Target, the ECF-subfamily RNA polymerase sigma-24 subunit from Desulfitobacteriaceae: MEIVNRSADLCREENIKVKLAKAGDKAAFCTLIDGHRLALYRVARGILDSDFDAADAIQETVISAYTHIGALNKDEYFKTWLIRILINECKKILRKSRQTIFMETVTDQAVLDHYPSDNAASDFVNRLDWELRQVIVLYYYEDFRVSEIARILRIPQGTVKSRLARARGKLLNLMSVKGEEKDEKR

Starting design, a 90-residue minibinder: MRRLRRRLRRRLRRVRDYEALFEAFRRYIPELWRRLGGNEDLFIRIFLLFKLLYESGDPDEAIERVLESAEEEDNEDFFEFLEEVLDRLE

Here is the predicted structure of the unmutated complex.
């Protein structure tokens, strides 16, 4: 009972701000973004593994959200809608990074920026391909439910579940560096 | 549970070298895996806990986020394991 009541109150308050922001109220929009700033940071940082890139993705996300909030169909989906924009911005940054690696004479600083630290847990998540990395970050960093992740990514819930299972398997292999290596006995 | 959570919050806030904490946690990965009985979801959640602490620009918020996630799972084994890792770092 009380958990449902608290959730309904939070949704109602957010929906009011969404309506105001759609009508052009900039202060309401800023308040909405501020209420989700930690969620934006955790997702962007989990995907991009760089404070500078995460900040860039968040900034572009806020600009795009402000421009497109009028297209939001259901006000109660504001958070998942906002995170979907962020995911797209992160994808753009990752594409740019791969293009830079392929096309340039590498400076010592650029090499350091693209080689993850040996002791960073982010090395494991960043080794996941895009489709698996998304679901790991959304599910474990922000505790989105499978249904919410499906809405964010526009994929079936069964696909979210199968990607989570595969992503966990790959993370376990990466974490067991010594245990499951394919050293061929001869 | 509530007493253990409050104690863990206090201990996590006193950690000053989260890189050392994460490296210690990595040494215990095989023991953690065996102890959890192959529960992949819980293992991954615990591993990412230490990643969040390591990378947090706001450790107080990261600590609360982690403790809230563990409470939602209603997992006493997770709280006990986390305390054991902290014990071994002291």
């Amino acid at each position: 009972m009380e958990i449902v009541n608290r959730s309904a109150d939070l949704c109602r308050e957010e929906n009011i701000k969404v309506k105001l922001a759609k009508a052009g109220d900039k202060a309401a929009f800023c308040t909405l973004i501020d209420g989700h700033r930690l969620a934006l940071y955790r997702v962007a940082r989990g995907i991009l593994d760089s404070d500078f890139d995460a900040a860039d993705a968040i900034q572009e996300t806020v600009i795009s959200a402000y421009t497109h909030i009028g297209a939001l169909n259901k006000d109660e989906y504001f958070k998942t809608w906002l995170i979907r924009i962020l995911i797209n911005e992160c994808k753009k940054i990752l594409r740019k990074s791969r293009q830079t690696i392929f096309m340039e004479t590498v400076t010592d600083q650029a090499v350091l920026d693209h080689y993850p630290s040996d002791n960073a847990a982010s090395d494991f998540v960043n080794r996941l391909d895009w489709e698996l990395r998304q679901v790991i970050v959304l599910y474990y960093y922000e505790d989105f439910r499978v249904s919410e992740i499906a809405r964010i990514l526009r994929i079936p819930q069964g696909t979210v579940k199968s990607r989570l299972a595969r992503a966990r398997g790959k993370l376990l292999n990466l974490m067991s560096v010594k245990g499951e290596e394919k050293d061929e006995k001869r | 549970m509530r007493r253990l959570r409050r104690r863990l919050r206090r201990r996590l806030r006193r950690v000053r070298d989260y890189e050392a904490l994460f490296e210690a946690f990595r040494r215990y990965i095989p023991e953690l895996w065996r102890r959890l009985g192959g529960n992949e979801d819980l293992f991954i959640r615990i591993f990412l806990l230490f990643k969040l602490l390591y990378e947090s620009g706001d450790p107080d918020e990261a600590i609360e986020r982690v403790l809230e996630s563990a409470e939602e799972e209603d997992n006493e084994d997770f709280f006990e394991f986390l305390e054991e890792v902290l014990d071994r770092l002291e």

The site is mostly helical. Target F124, L171, L172 and M175 form a hydrophobic patch next to Y140 and Y141, with charged R42, D49, D143 and R168 around the edges. The binder lays its third helix across this surface through F43, I44, F47 and L48, with W33 reaching in from helix 2 and R65 from helix 4. Every structure here, and every gain or loss in binding, is computed rather than measured.

Predicted binding verdict, E55F and L89V in the binder: improved. Binder E55, on helix 3, holds a negative charge close to target D49. Phenylalanine removes that repulsion, rests against target Y41, R45 and Y141, and makes a backbone hydrogen bond with Y41. Binder position 89 has no lasting target contact in either form, so E55F is the likelier cause, though the swaps are not tested apart. This mutant becomes the running best.

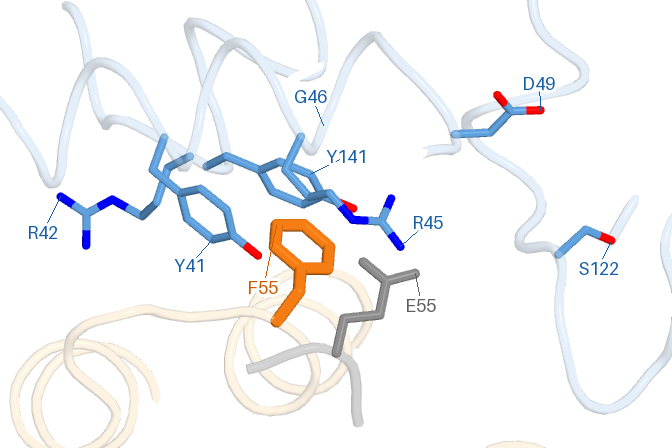
E55F near target Y41, R45, D49 and Y141, with the old side chain in gray, the new one in orange and target residues in blue. Throughout, dashed lines are the polar contacts of just the one model drawn; a bond that most other predictions lack is treated as absent in the text.

With K51R, A62T and D74G in place, the target is predicted to be engaged better than by the running best. Binder K51 only grazes the target, whereas arginine forms a salt bridge with target D49 and lies against A121 and S122, despite the like charge of target R45 nearby. On helix 4, T62 adds a hydrogen bond to target R42 that alanine's methyl group cannot offer. Binder loop position 74 stays out of the interface. Either new polar contact could contribute, and all three swaps carry forward.

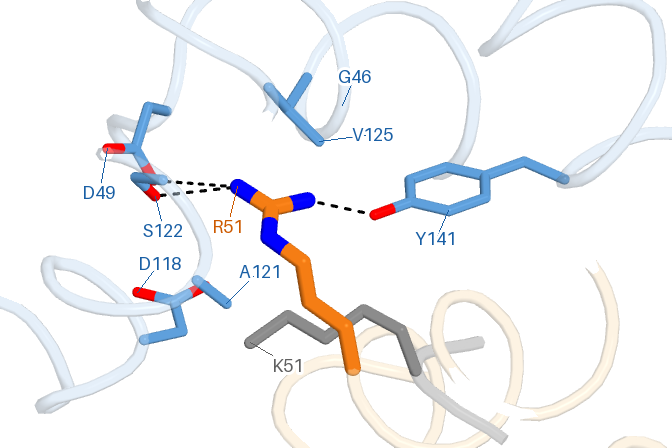
K51R among target D49, A121, S122 and Y141.

Evaluating R45L with Y54F: this binder is predicted to bind far more weakly than the running best. Binder R45 normally lies against target Y140 and pairs with D143, while binder Y54 has no stable contact. The mutant cannot be placed reliably on the target, so there are no new contacts to read. Losing the arginine's charge and reach is a plausible cause. Both swaps are dropped.

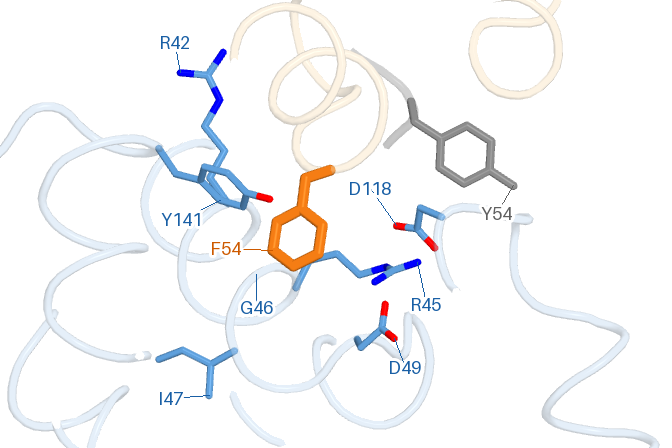
Y54F, with the mutant laid onto the earlier pose, near target R42, R45, D49 and Y141.

L21A on the binder: predicted binding down vs. the running best. Neither side chain at this helix 2 position makes a lasting target contact, so direct contacts do not explain the drop. Elsewhere some contacts appear, but the hydrogen bonds from binder T62 to target R42 and from binder R65 to the target Y140 backbone disappear. Leucine may help hold the binder's helices in register, and it stays.

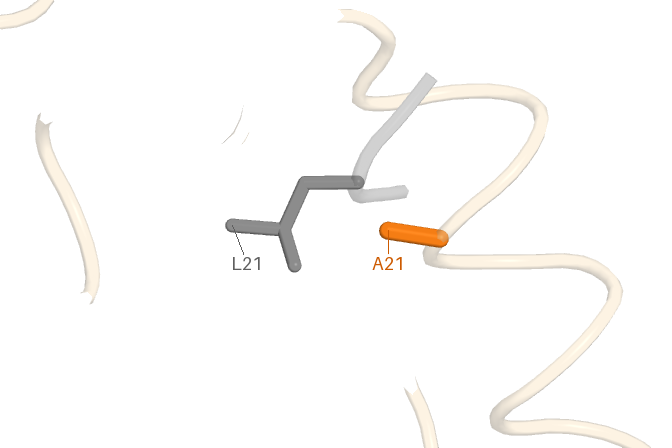
L21A, with no target residue close enough to be drawn.

The sequence containing R65Y is predicted to bind the target far more loosely. Binder R65 donates hydrogen bonds to the backbone of target Y140 and Y141. Tyrosine gives these up and leans on target R42; the pose shifts, and binder E61 loses its salt bridge to that same residue. The arginine's backbone bonds appear to be worth much more than relief from its like charge with target R42. R65 is kept.

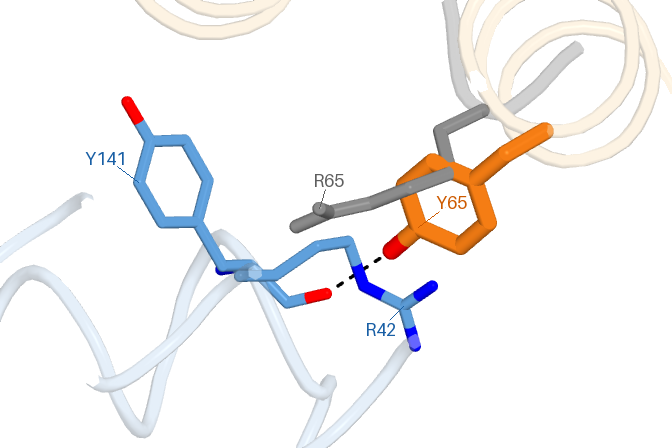
R65Y beside target R42 and Y141, with the old binder laid onto the new pose.

Predicted binding verdict, R45D in the binder: greatly worsened. No dependable bound arrangement emerges. Aspartate is probably too short to cover target Y140 as arginine does, and it would face target D143 with a like charge. This lone swap shows that binder position 45 is sensitive, which fits the earlier suspicion about R45L. The running best is unchanged.

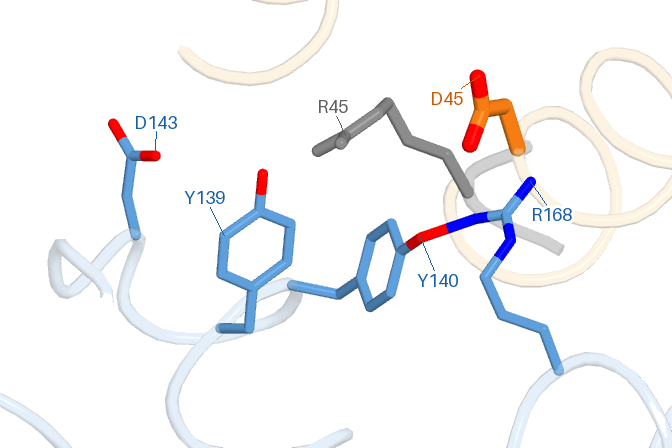
R45D with target Y139, Y140, D143 and R168.

With I29L, W33L and L52W in place, modelled engagement of the target is far worse than with the running best. Beforehand, binder I29 skims the hydrophobic patch, W33 covers target L172 and V177, and L52 fits against target R42 and Y141. The mutant's placement is too uncertain to assign contacts. Lost surface at 33 and crowding at 52 are both possible, but cannot be told apart. None of the swaps is kept.

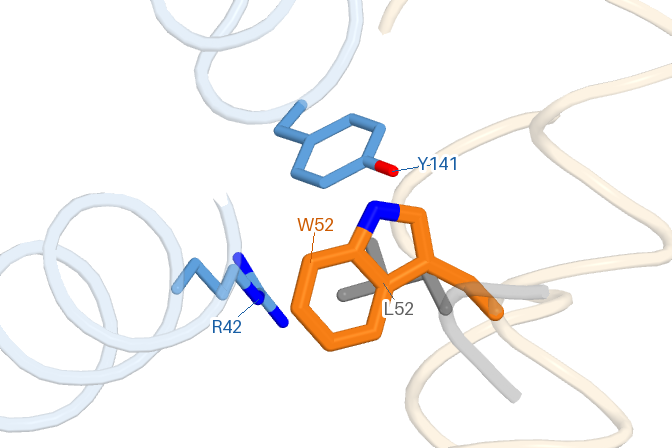
L52W beside target R42 and Y141.

Evaluating R34S, D41N and F47H: this binder is expected to bind much more weakly than the running best. Binder R34 has no regular partner on the target, but D41 hydrogen-bonds to target Y140, and F47 sits on target F124 and M175. Again the complex is not reliably resolved. A polar histidine should suit that greasy surface less well than phenylalanine, although removing the charge at 41 may also matter. The mutant is set aside.

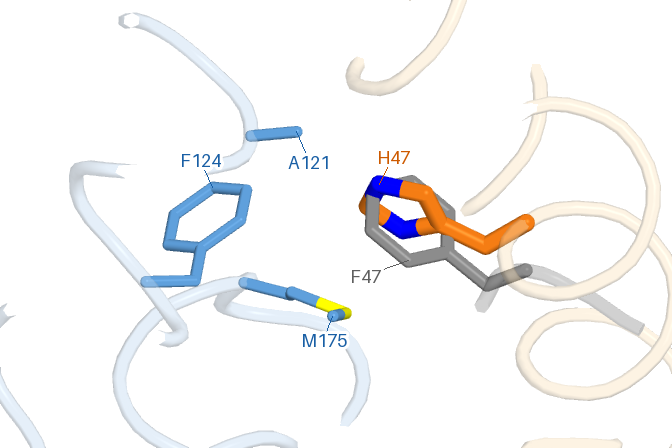
F47H, with the mutant laid onto the earlier pose, near target A121, F124 and M175.

R26E and F43A on the binder: computed binding sharply down vs. the running best. Binder F43 spans target L172, M175 and V177, and alanine keeps hold of none of them. On helix 2, position 26 trades contact with target A120 for F124 as its charge reverses. A gap over the hydrophobic patch is the simplest explanation, though R26E may share the blame. Neither carries forward.

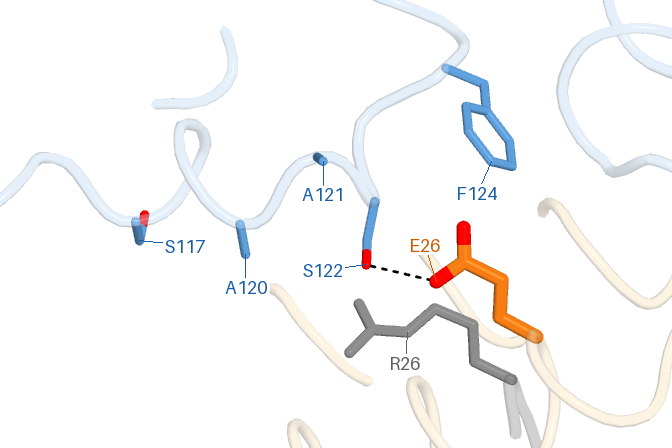
R26E near target A120, A121, S122 and F124.

The sequence containing R51I and G57E binds the target more loosely in the prediction. Isoleucine cannot keep the salt bridge to target D49 and only brushes A121, V125 and Y141. Binder loop position 57 stays at the fringe, near target L38. Binder R45 also loses its pairing with target D143, and binder F55 leaves target Y141. The result is consistent with a preference for a long, positive side chain at 51, and the running best stands.

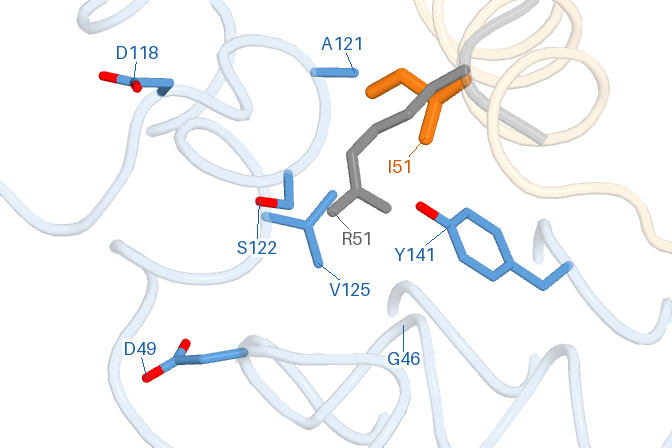
R51I among target D49, A121, V125 and Y141.

Predicted binding verdict, L4R, I29E and F55M in the binder: much worse. Binder position 4 remains outside the interface. Methionine at 55 preserves the backbone hydrogen bond with target Y41 and the contacts with target R45 and Y141, but no longer packs against Y41. Glutamate at 29 brings a charge close to hydrophobic target M175. Either could be costly, as could a disturbance of the binder's own fold. All three are discarded.

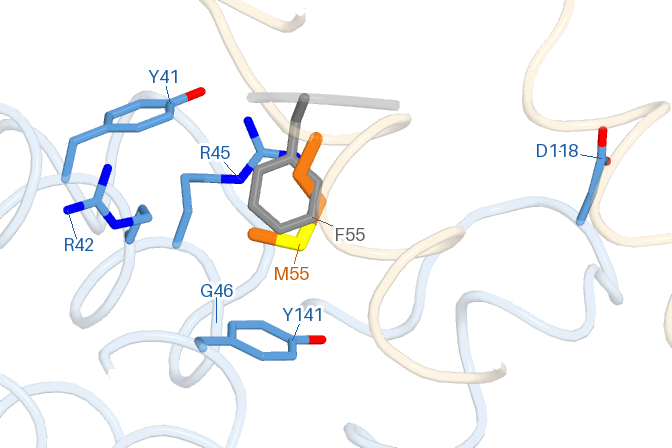
F55M with target Y41, R42, R45 and Y141.

With Y54E in place, the target is predicted to be engaged better than by the running best. Neither residue at this helix 3 position holds a stable target contact, so the gain has no direct explanation. Elsewhere, binder I29 settles against target M175, W33 against target K178 and F55 against target R42, while binder T62 loses its hydrogen bond. A small adjustment in seating may be responsible. Y54E joins the running best.

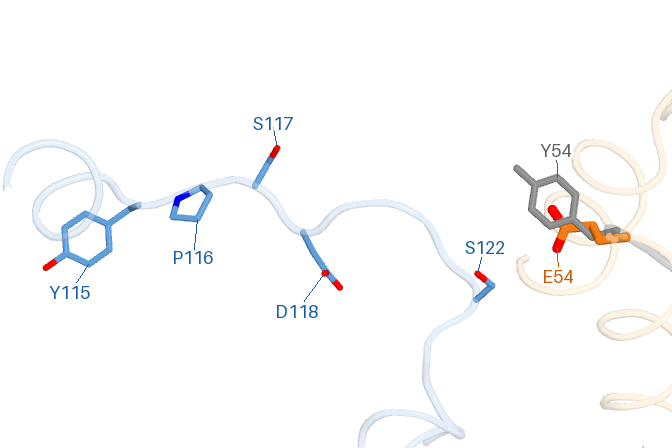
Y54E near target Y115, P116, S117, D118 and S122.

Evaluating E23R with W33L: this binder is computed to bind far more weakly than the running best. The broad ring system of binder W33 covers target L172, V177 and K178, whereas leucine scarcely reaches L172. Binder R23 makes only glancing contact with target D118, and binder E40 loses its salt bridge to target K178. The lost tryptophan surface looks like the main cost. Neither swap is retained.

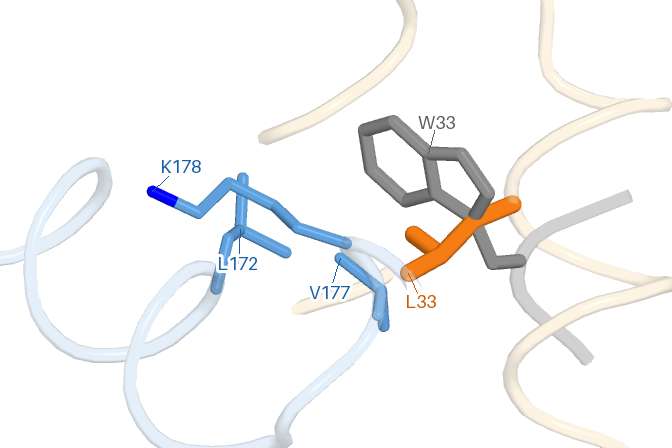
W33L beside target L172, V177 and K178.

R26K, W33L and F47L on the binder: predicted binding far down vs. the running best. Lysine at 26 gives up the arginine's contacts with target A121 and F124. Binder L33 touches target L172 and S176 but misses V177 and K178, while L47 still meets target F124 and M175. Every mutant containing W33L fares badly, which implicates that swap without isolating it. The running best holds.

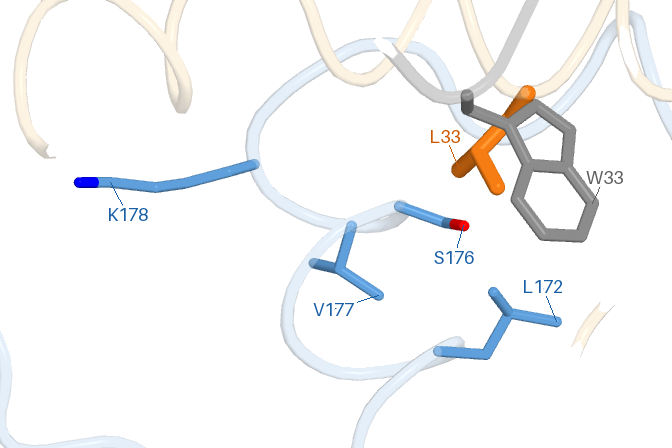
W33L with target L172, S176, V177 and K178.

The sequence containing D41F and G57V is expected to bind the target far more loosely. In the running best, binder D41 hydrogen-bonds to target Y140 and forms a salt bridge with R168, and a phenyl ring can do neither. Binder G57 only skirts target L38, but a branched valine might strain its loop. With no trustworthy model of the complex, both readings remain inferences. The swaps are dropped.

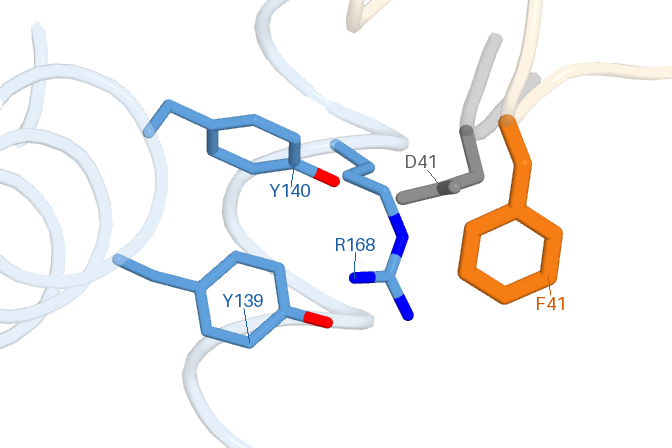
D41F near target Y139, Y140 and R168.

The overall best carries K51R, Y54E, E55F, A62T, D74G and L89V. Its interface is confidently modelled, and it is predicted to bind far better than the start.

Final design: MRRLRRRLRRRLRRVRDYEALFEAFRRYIPELWRRLGGNEDLFIRIFLLFRLLEFSGDPDETIERVLESAEEEGNEDFFEFLEEVLDRVE

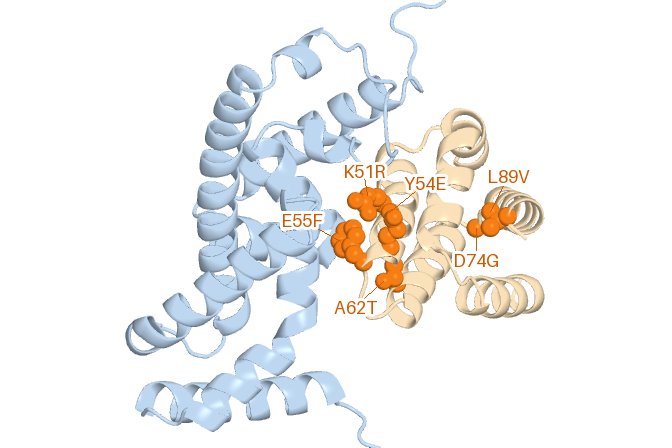
The final complex, with the target in pale blue, the binder in pale orange and side chains that differ from the start as orange spheres.

The predictions favor a binder that covers the target's F124, L172, M175 and V177 patch with large hydrophobic side chains: W33, F43 and F47, supported by I29. Binder I44 and L48 extend that surface to target Y140 and Y141, and L52 and an aromatic F55 continue it toward target Y41 and R42. At the edges, they favor matched polar groups: binder R65 for the backbone of target Y140 and Y141, binder R45 over target Y140 near D143, binder R51 for target D49, and binder D41 for target Y140 and R168. Away from direct contact, they prefer leucine to alanine at binder 21 and glutamate to tyrosine at 54.

The clearest things to avoid in the binder are aspartate at 45 and tyrosine at 65, each tested alone. The combined swaps also argue, less firmly, against shrinking 33 or 43, putting polar residues at 29 or 47, enlarging 52, removing the charge at 41 or 51, and leaving an acid at 55 beside target D49.